Minibinder design against Cmr5

The target is the CRISPR type III-B/RAMP module-associated protein Cmr5 from Betaproteobacteria, possibly just one domain of it.

Target sequence: MSVTKRVDYAGCARRHFKDAGKLHQSGGHANAGQLYGFSVECGLKALLIQSGTPADAEGGIAGEFKEHLPRLTQMIAAMTTLPDGRSASALLAAVPHLGKMHDWKTEHRYWKVAALPRQSLPNWAAAAQEMVNHLDVVKQGSL

Starting minibinder sequence: FNTDGFSDDERAEFRRVVPAEIEHGSKAEALRAIDAHLNFFAGFGDEFADLQEFLREARREVAQ

A model of the two together, with the target as the first chain:
């Protein structure tokens, strides 16, 4: 029986999106971009768990899905159906900017601001917004 | 980190299962599913050109 549940992917997806938005509005584009990608990644993991992917005692997703973007998005596109039988194409349609996360990397947190793909920030923001909206529609508040 | 999105086996599986899913939907549902995948792959350069071509062929058949 779980004693402590530290992981909450859906909650983190919303928190990262909200905080990314604040940074974006105040000109903190580098960190906003990182948080938008973490928002999308957390949202995907939340959906996988909701659809039946195993989670450990802390709520952490199964090891094969402990991936960062962009690999995680590719893995989901390769799964024509999710564990609960739901079509992967429905997810791709709900988050039309998901493929635009292709150039997002966790390593960006170590890069000079000038080296970051600044033109991609609006795409990353759109993907994160779409992901959070999709989480709300699918859960209707139960996560 | 991992930039090799699909192995040869994953590509073969994709080609095998996607037509079956498309055939079970309405024409409109099939077109939306194909377009969602095409839109997804558009960001990855030419690494997925073979799957994009496969999807374009499937789209042509569904549209007719």
């Amino acid at each position: 029986m779980s004693v402590t549940k530290r992981v909450d992917y859906a909650g983190c997806a919303r928190r990262h999106f909200k905080d990314a938005g604040k940074l974006h509005q105040s000109g903190g584009h580098a960190n906003a971009g990182q948080l938008y990608g973490f928002s999308v990644e957390c949202g995907l993991k939340a959906l996988l768990i909701q659809s039946g992917t195993p989670a450990d005692a802390e709520g952490g997703i199964a090891g094969e899905f402990k991936e960062h973007l962009p690999r995680l998005t590719q893995m989901i596109a390769a799964m024509t159906t999710l564990p609960d039988g739901r079509s992967a194409s429905a997810l791709l349609a709900a988050v039309p900017h998901l493929g635009k996360m292709h150039d997002w990397k966790t390593e960006h947190r170590y890069w000079k601001v000038a080296a970051l793909p600044r033109q991609s920030l609006p795409n990353w923001a759109a993907a994160a917004q779409e992901m959070v909206n999709h989480l709300d529609v699918v859960k209707q508040g139960s996560l | 980190f991992n930039t090799d999105g699909f192995s040869d086996d994953e590509r073969a599986e994709f080609r095998r299962v996607v037509p079956a899913e498309i055939e079970h939907g309405s024409k409109a549902e099939a077109l939306r599913a194909i377009d969602a995948h095409l839109n997804f792959f558009a960001g990855f350069g030419d690494e997925f050109a073979d799957l994009q071509e496969f999807l374009r062929e499937a789209r042509r058949e569904v549209a007719q």

All structures and binding effects described here are predicted by computer rather than measured in the laboratory.

The first step is F48R, in the binder's third helix, where F48 only grazes target Q74. The modelled interaction is about as strong as before, and the starting design stays. R48 also just grazes Q74, while binder G5 loses its backbone hydrogen bond to target R71. So marginal a contact probably makes little use of either a ring or a charge.

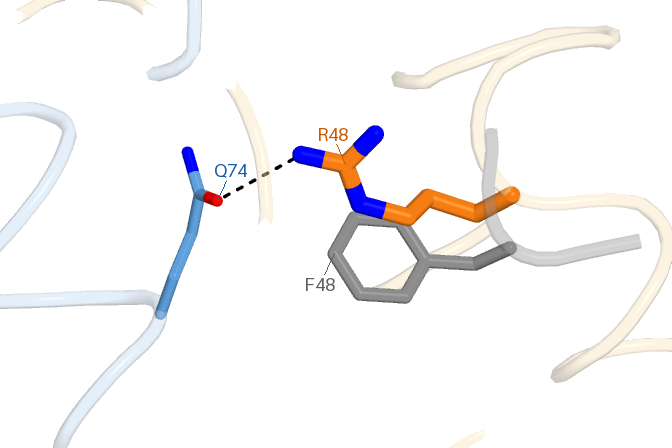
F48R beside target Q74, with the old side chain in gray, the new one in orange and target residues in blue. Throughout, dashed lines are the polar contacts of just the one model drawn; some don't hold up in repeat predictions, and the text doesn't count them.

Next comes V17Y in the binder's first helix, where V17 rests against T80 in a target loop. The prediction comes out about level, so the edit is not kept. Y17 meets the same threonine, and binder E10 gains a contact with target A78. The larger ring finds no further partner, which may be why it adds nothing.

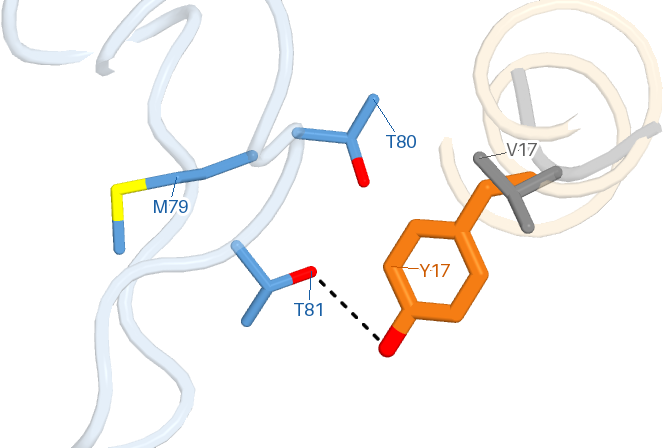
V17Y with target M79, T80 and T81.

F40S changes the binder's second helix, where F40 sits among target T73, Q74, A77, L92, L98 and G99. This design comes out behind in the prediction and is dropped. It has no reliable bound arrangement from which to read contacts. A small polar serine presumably leaves this largely nonpolar pocket unfilled.

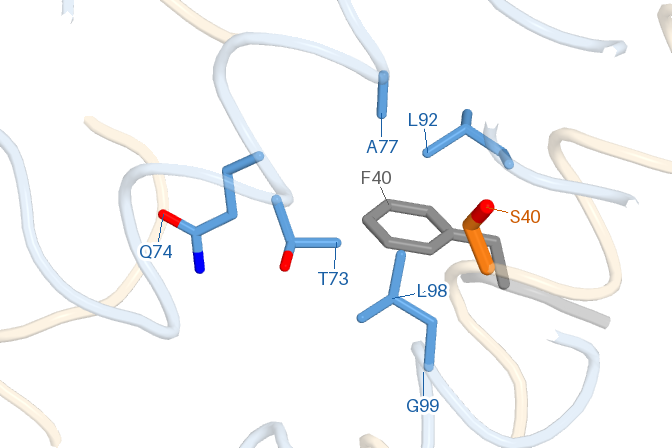
F40S with target T73, Q74, A77, L92, L98 and G99.

F40L puts leucine in place of the same ring, which spans the target surface from T73 to G99. The modelled interaction gets weaker, and F40 stays. Again the binder cannot be placed with confidence. Leucine is hydrophobic but branched and smaller, suggesting that the pocket depends on size and shape as well as nonpolar character.

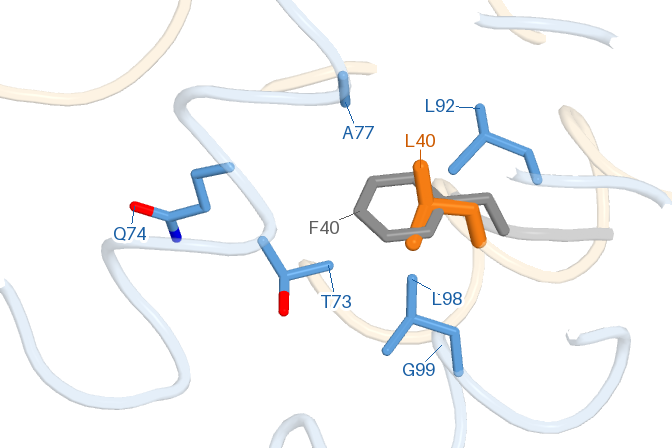
F40L with target T73, Q74, A77, L92, L98 and G99.

The next step, N2D, is in the binder's opening loop, where N2 makes no lasting contact with the target. Predicted binding is essentially unchanged, and the edit is left out. D2 finds no regular partner either, so its negative charge likely has little to act on.

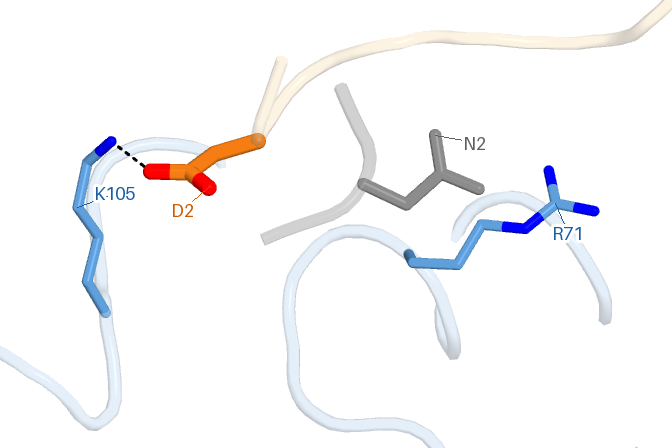
N2D with target R71 and K105.

A36L enlarges a residue of the binder's second helix that lies against target L92 and A93. The design comes out roughly even in the prediction, and A36 stays. The bound arrangement is uncertain, however, so this is weak evidence that leucine fits, and no contacts are available to explain the result.

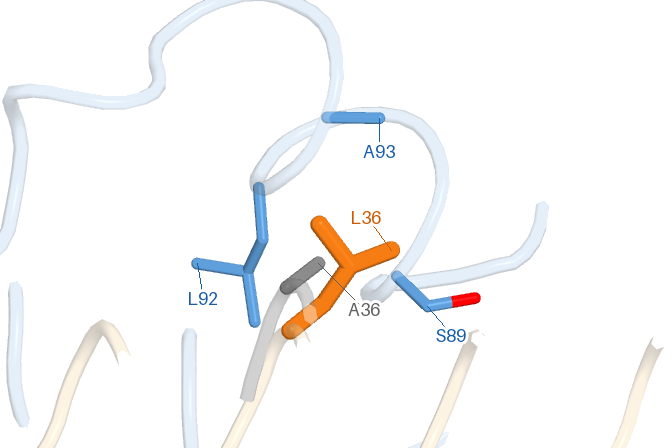
A36L with target S89, L92 and A93.

In the binder's first helix, F14Q replaces a ring that only brushes target A77. The modelled interaction holds about steady, and the edit is not adopted. Q14 forms a hydrogen bond to the backbone of A77, and binder E21 gains one to target S89. These bonds may only repay the cost of taking polar groups out of water.

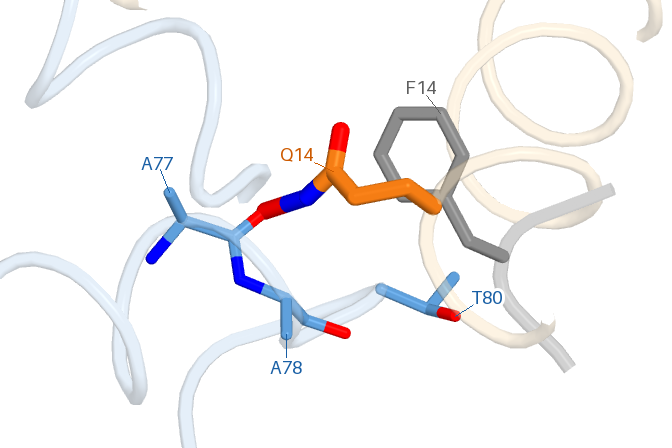
F14Q with target A77, A78 and T80.

F6P alters the binder's opening loop, where F6 lies against Q74 and A78 on a target helix. The prediction shows little difference, so the starting design remains the best design so far. P6 makes only glancing contact with target R71 and Q74, and binder E21 again bonds to target S89. Since its packing can be given up so cheaply, phenylalanine may be an imperfect fit here.

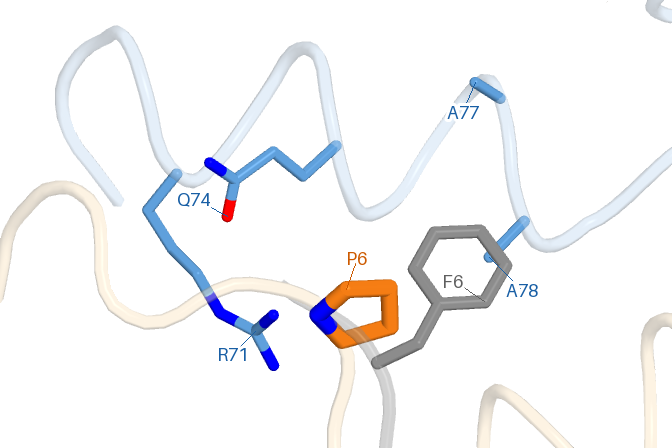
F6P with target R71, Q74, A77 and A78.

F6L tries leucine in place of that same ring against target Q74 and A78. It comes out far ahead in the prediction and becomes the best design so far. L6 keeps both partners, while binder F14 now reaches target A78 and T80, and binder F44 reaches target P70. Binder G43 loses its backbone hydrogen bond to target H102. Leucine plausibly preserves the packing that proline gives up while being compact enough to let neighbouring side chains settle onto the target.

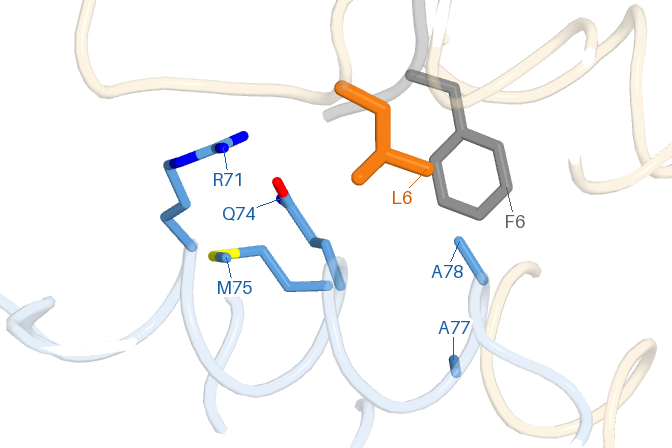
F6L with target R71, Q74, M75, A77 and A78.

With L6 in place, the next step is H37Y in the binder's second helix. Here H37 touches target S89 and L92 and makes a hydrogen bond to the backbone of target A77. The modelled interaction gets stronger, and the edit is carried forward. Y37 keeps the S89 and L92 contacts without the hydrogen bond. Elsewhere on the binder, A36 gains a contact with target S89, G43 recovers its bond to target H102, and E21 switches its hydrogen bond from target T81 to S89. The larger ring may cover L92 better, though the neighbouring shifts could also contribute.

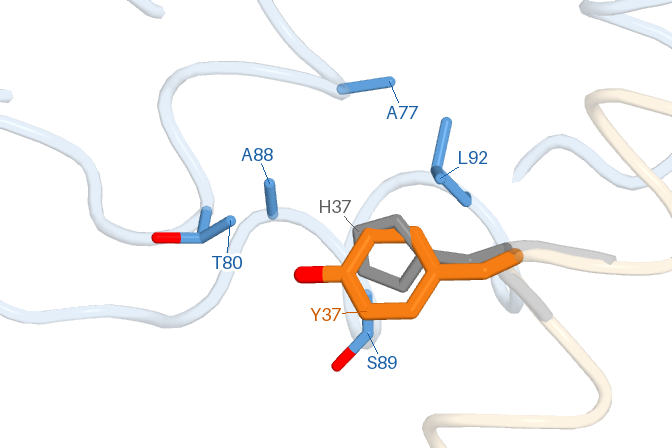
H37Y with target A77, T80, A88, S89 and L92.

F40W returns to the binder ring held among target T73, Q74, A77, L92, L98 and G99. The design falls far behind in the prediction, and F40 is retained. W40 touches exactly the same residues, so the contacts alone do not explain the drop. Taken with the serine and leucine results, it suggests a pocket closely matched to phenylalanine, which the bulkier indole may crowd.

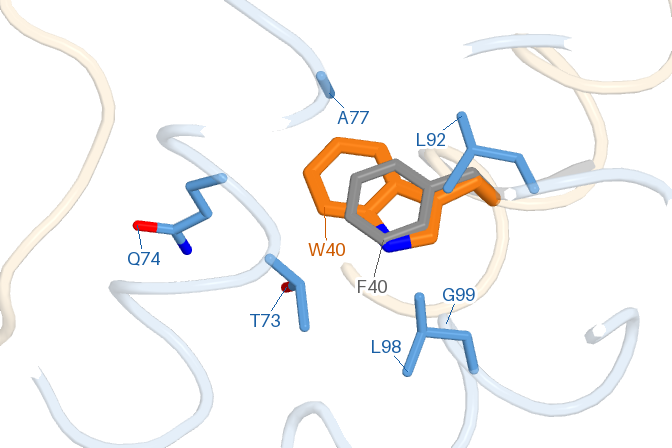
F40W with target T73, Q74, A77, L92, L98 and G99.

V17S puts a small polar residue where the binder's valine meets target T80. This design comes out ahead in the prediction and is now the best design so far, carrying L6, Y37 and S17. Serine still touches T80 and nothing else changes, so the contacts offer no clear reason. A small hydroxyl side chain may suit the polar threonine better than valine does, whereas the bulky tyrosine tried earlier brings no benefit.

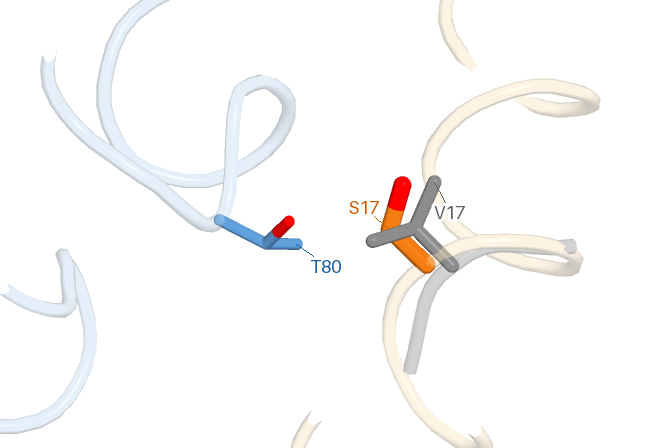
V17S with target T80.

F14L revisits the binder's first helix, where F14 now lies against target A78 and T80. The modelled interaction weakens, and the edit is discarded. L14 keeps both partners, binder E10 gains a contact with target A78, and binder Y37 gains one with target A77. Leucine may cover this surface less fully than the ring. The neutral result for glutamine comes from a design in which F14 hardly reaches the target, so the ring may matter only once it is seated there.

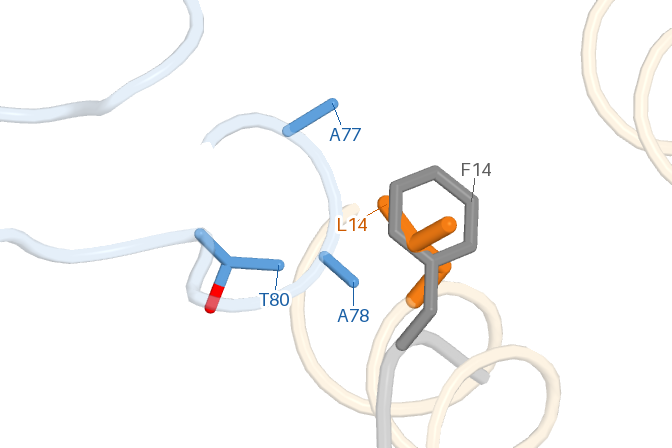
F14L with target A77, A78 and T80.

L6W places a large aromatic residue in the binder's opening loop, where L6 contacts target Q74 and A78. The prediction puts it behind the best design so far, so L6 stays. W6 keeps those partners, adds target A77 and forms a hydrogen bond to the Q74 backbone. However, binder F14 loses target A78, and binder F48 loses its contact with Q74. Like the original phenylalanine, a big ring here seems to keep its neighbours off the target.

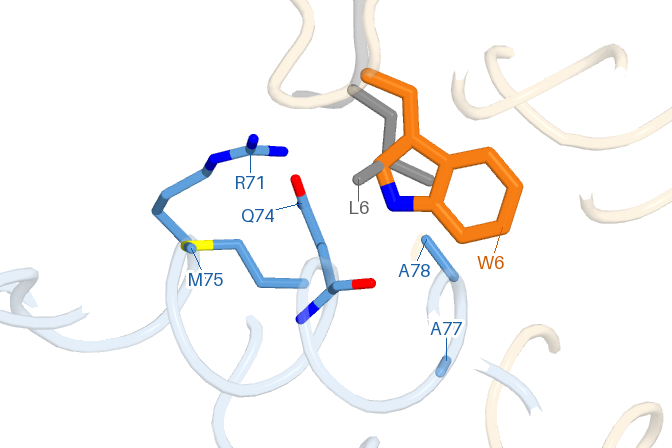
L6W with target R71, Q74, M75, A77 and A78.

G5N adds a side chain in the same loop, where binder G5 makes a backbone hydrogen bond to target R71. The two designs come out about equal in the prediction, and G5 stays. N5 makes the same bond, which uses the binder's main chain and so probably depends little on the side chain.

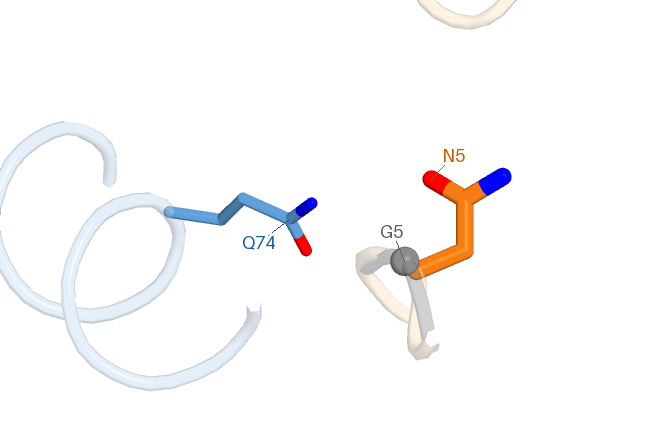
G5N with target Q74.

F48N changes the binder's third helix, where F48 now rests against target Q74. Modelled binding barely moves, and the edit is not taken up. N48 forms a hydrogen bond to Q74, as does binder E47. Polar bonding and ring packing seem roughly interchangeable here, in keeping with the neutral result for arginine.

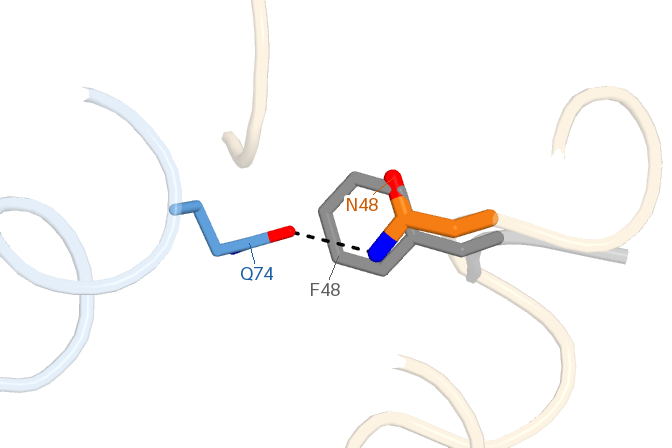
F48N with target Q74.

The best design overall combines F6L, H37Y and V17S. It comes out far ahead of the starting design in the prediction, and its interface is modelled with confidence.

Final sequence: FNTDGLSDDERAEFRRSVPAEIEHGSKAEALRAIDAYLNFFAGFGDEFADLQEFLREARREVAQ

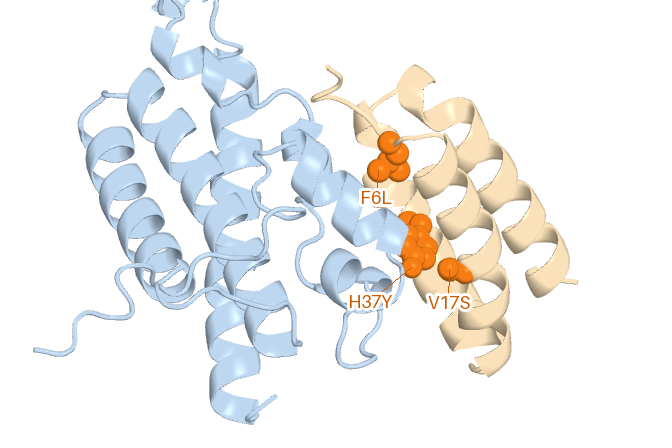
The whole final complex, with the target in pale blue, the binder in pale orange and side chains that differ from the start as orange spheres.

Against this target, the predictions favor phenylalanine at binder position 40, filling the pocket formed by target T73, Q74, A77, L92, L98 and G99. They favor a medium-sized aliphatic residue, leucine, at position 6 against target Q74 and A78, with phenylalanine at 14 covering target A78 and T80. Tyrosine is preferred at 37, against target S89 and L92, and a small polar serine at 17, beside target T80.

The modelled interface also includes a salt bridge from binder E10 to target R71, hydrogen bonds from binder E21 to target S89 and from binder N39 to the target P96 backbone, and binder F44 against target P70, Q74 and H102. None of these binder residues is edited, so their importance is untested. Binder positions 2, 5 and 48 tolerate the replacements tried, while leucine at 36 remains doubtful.

The predictions argue against smaller or larger side chains at binder position 40, bulky rings at 6, and leucine at 14 once the ring there is seated. They favor a close fit among neighbouring side chains over added bulk or extra hydrogen bonds for their own sake.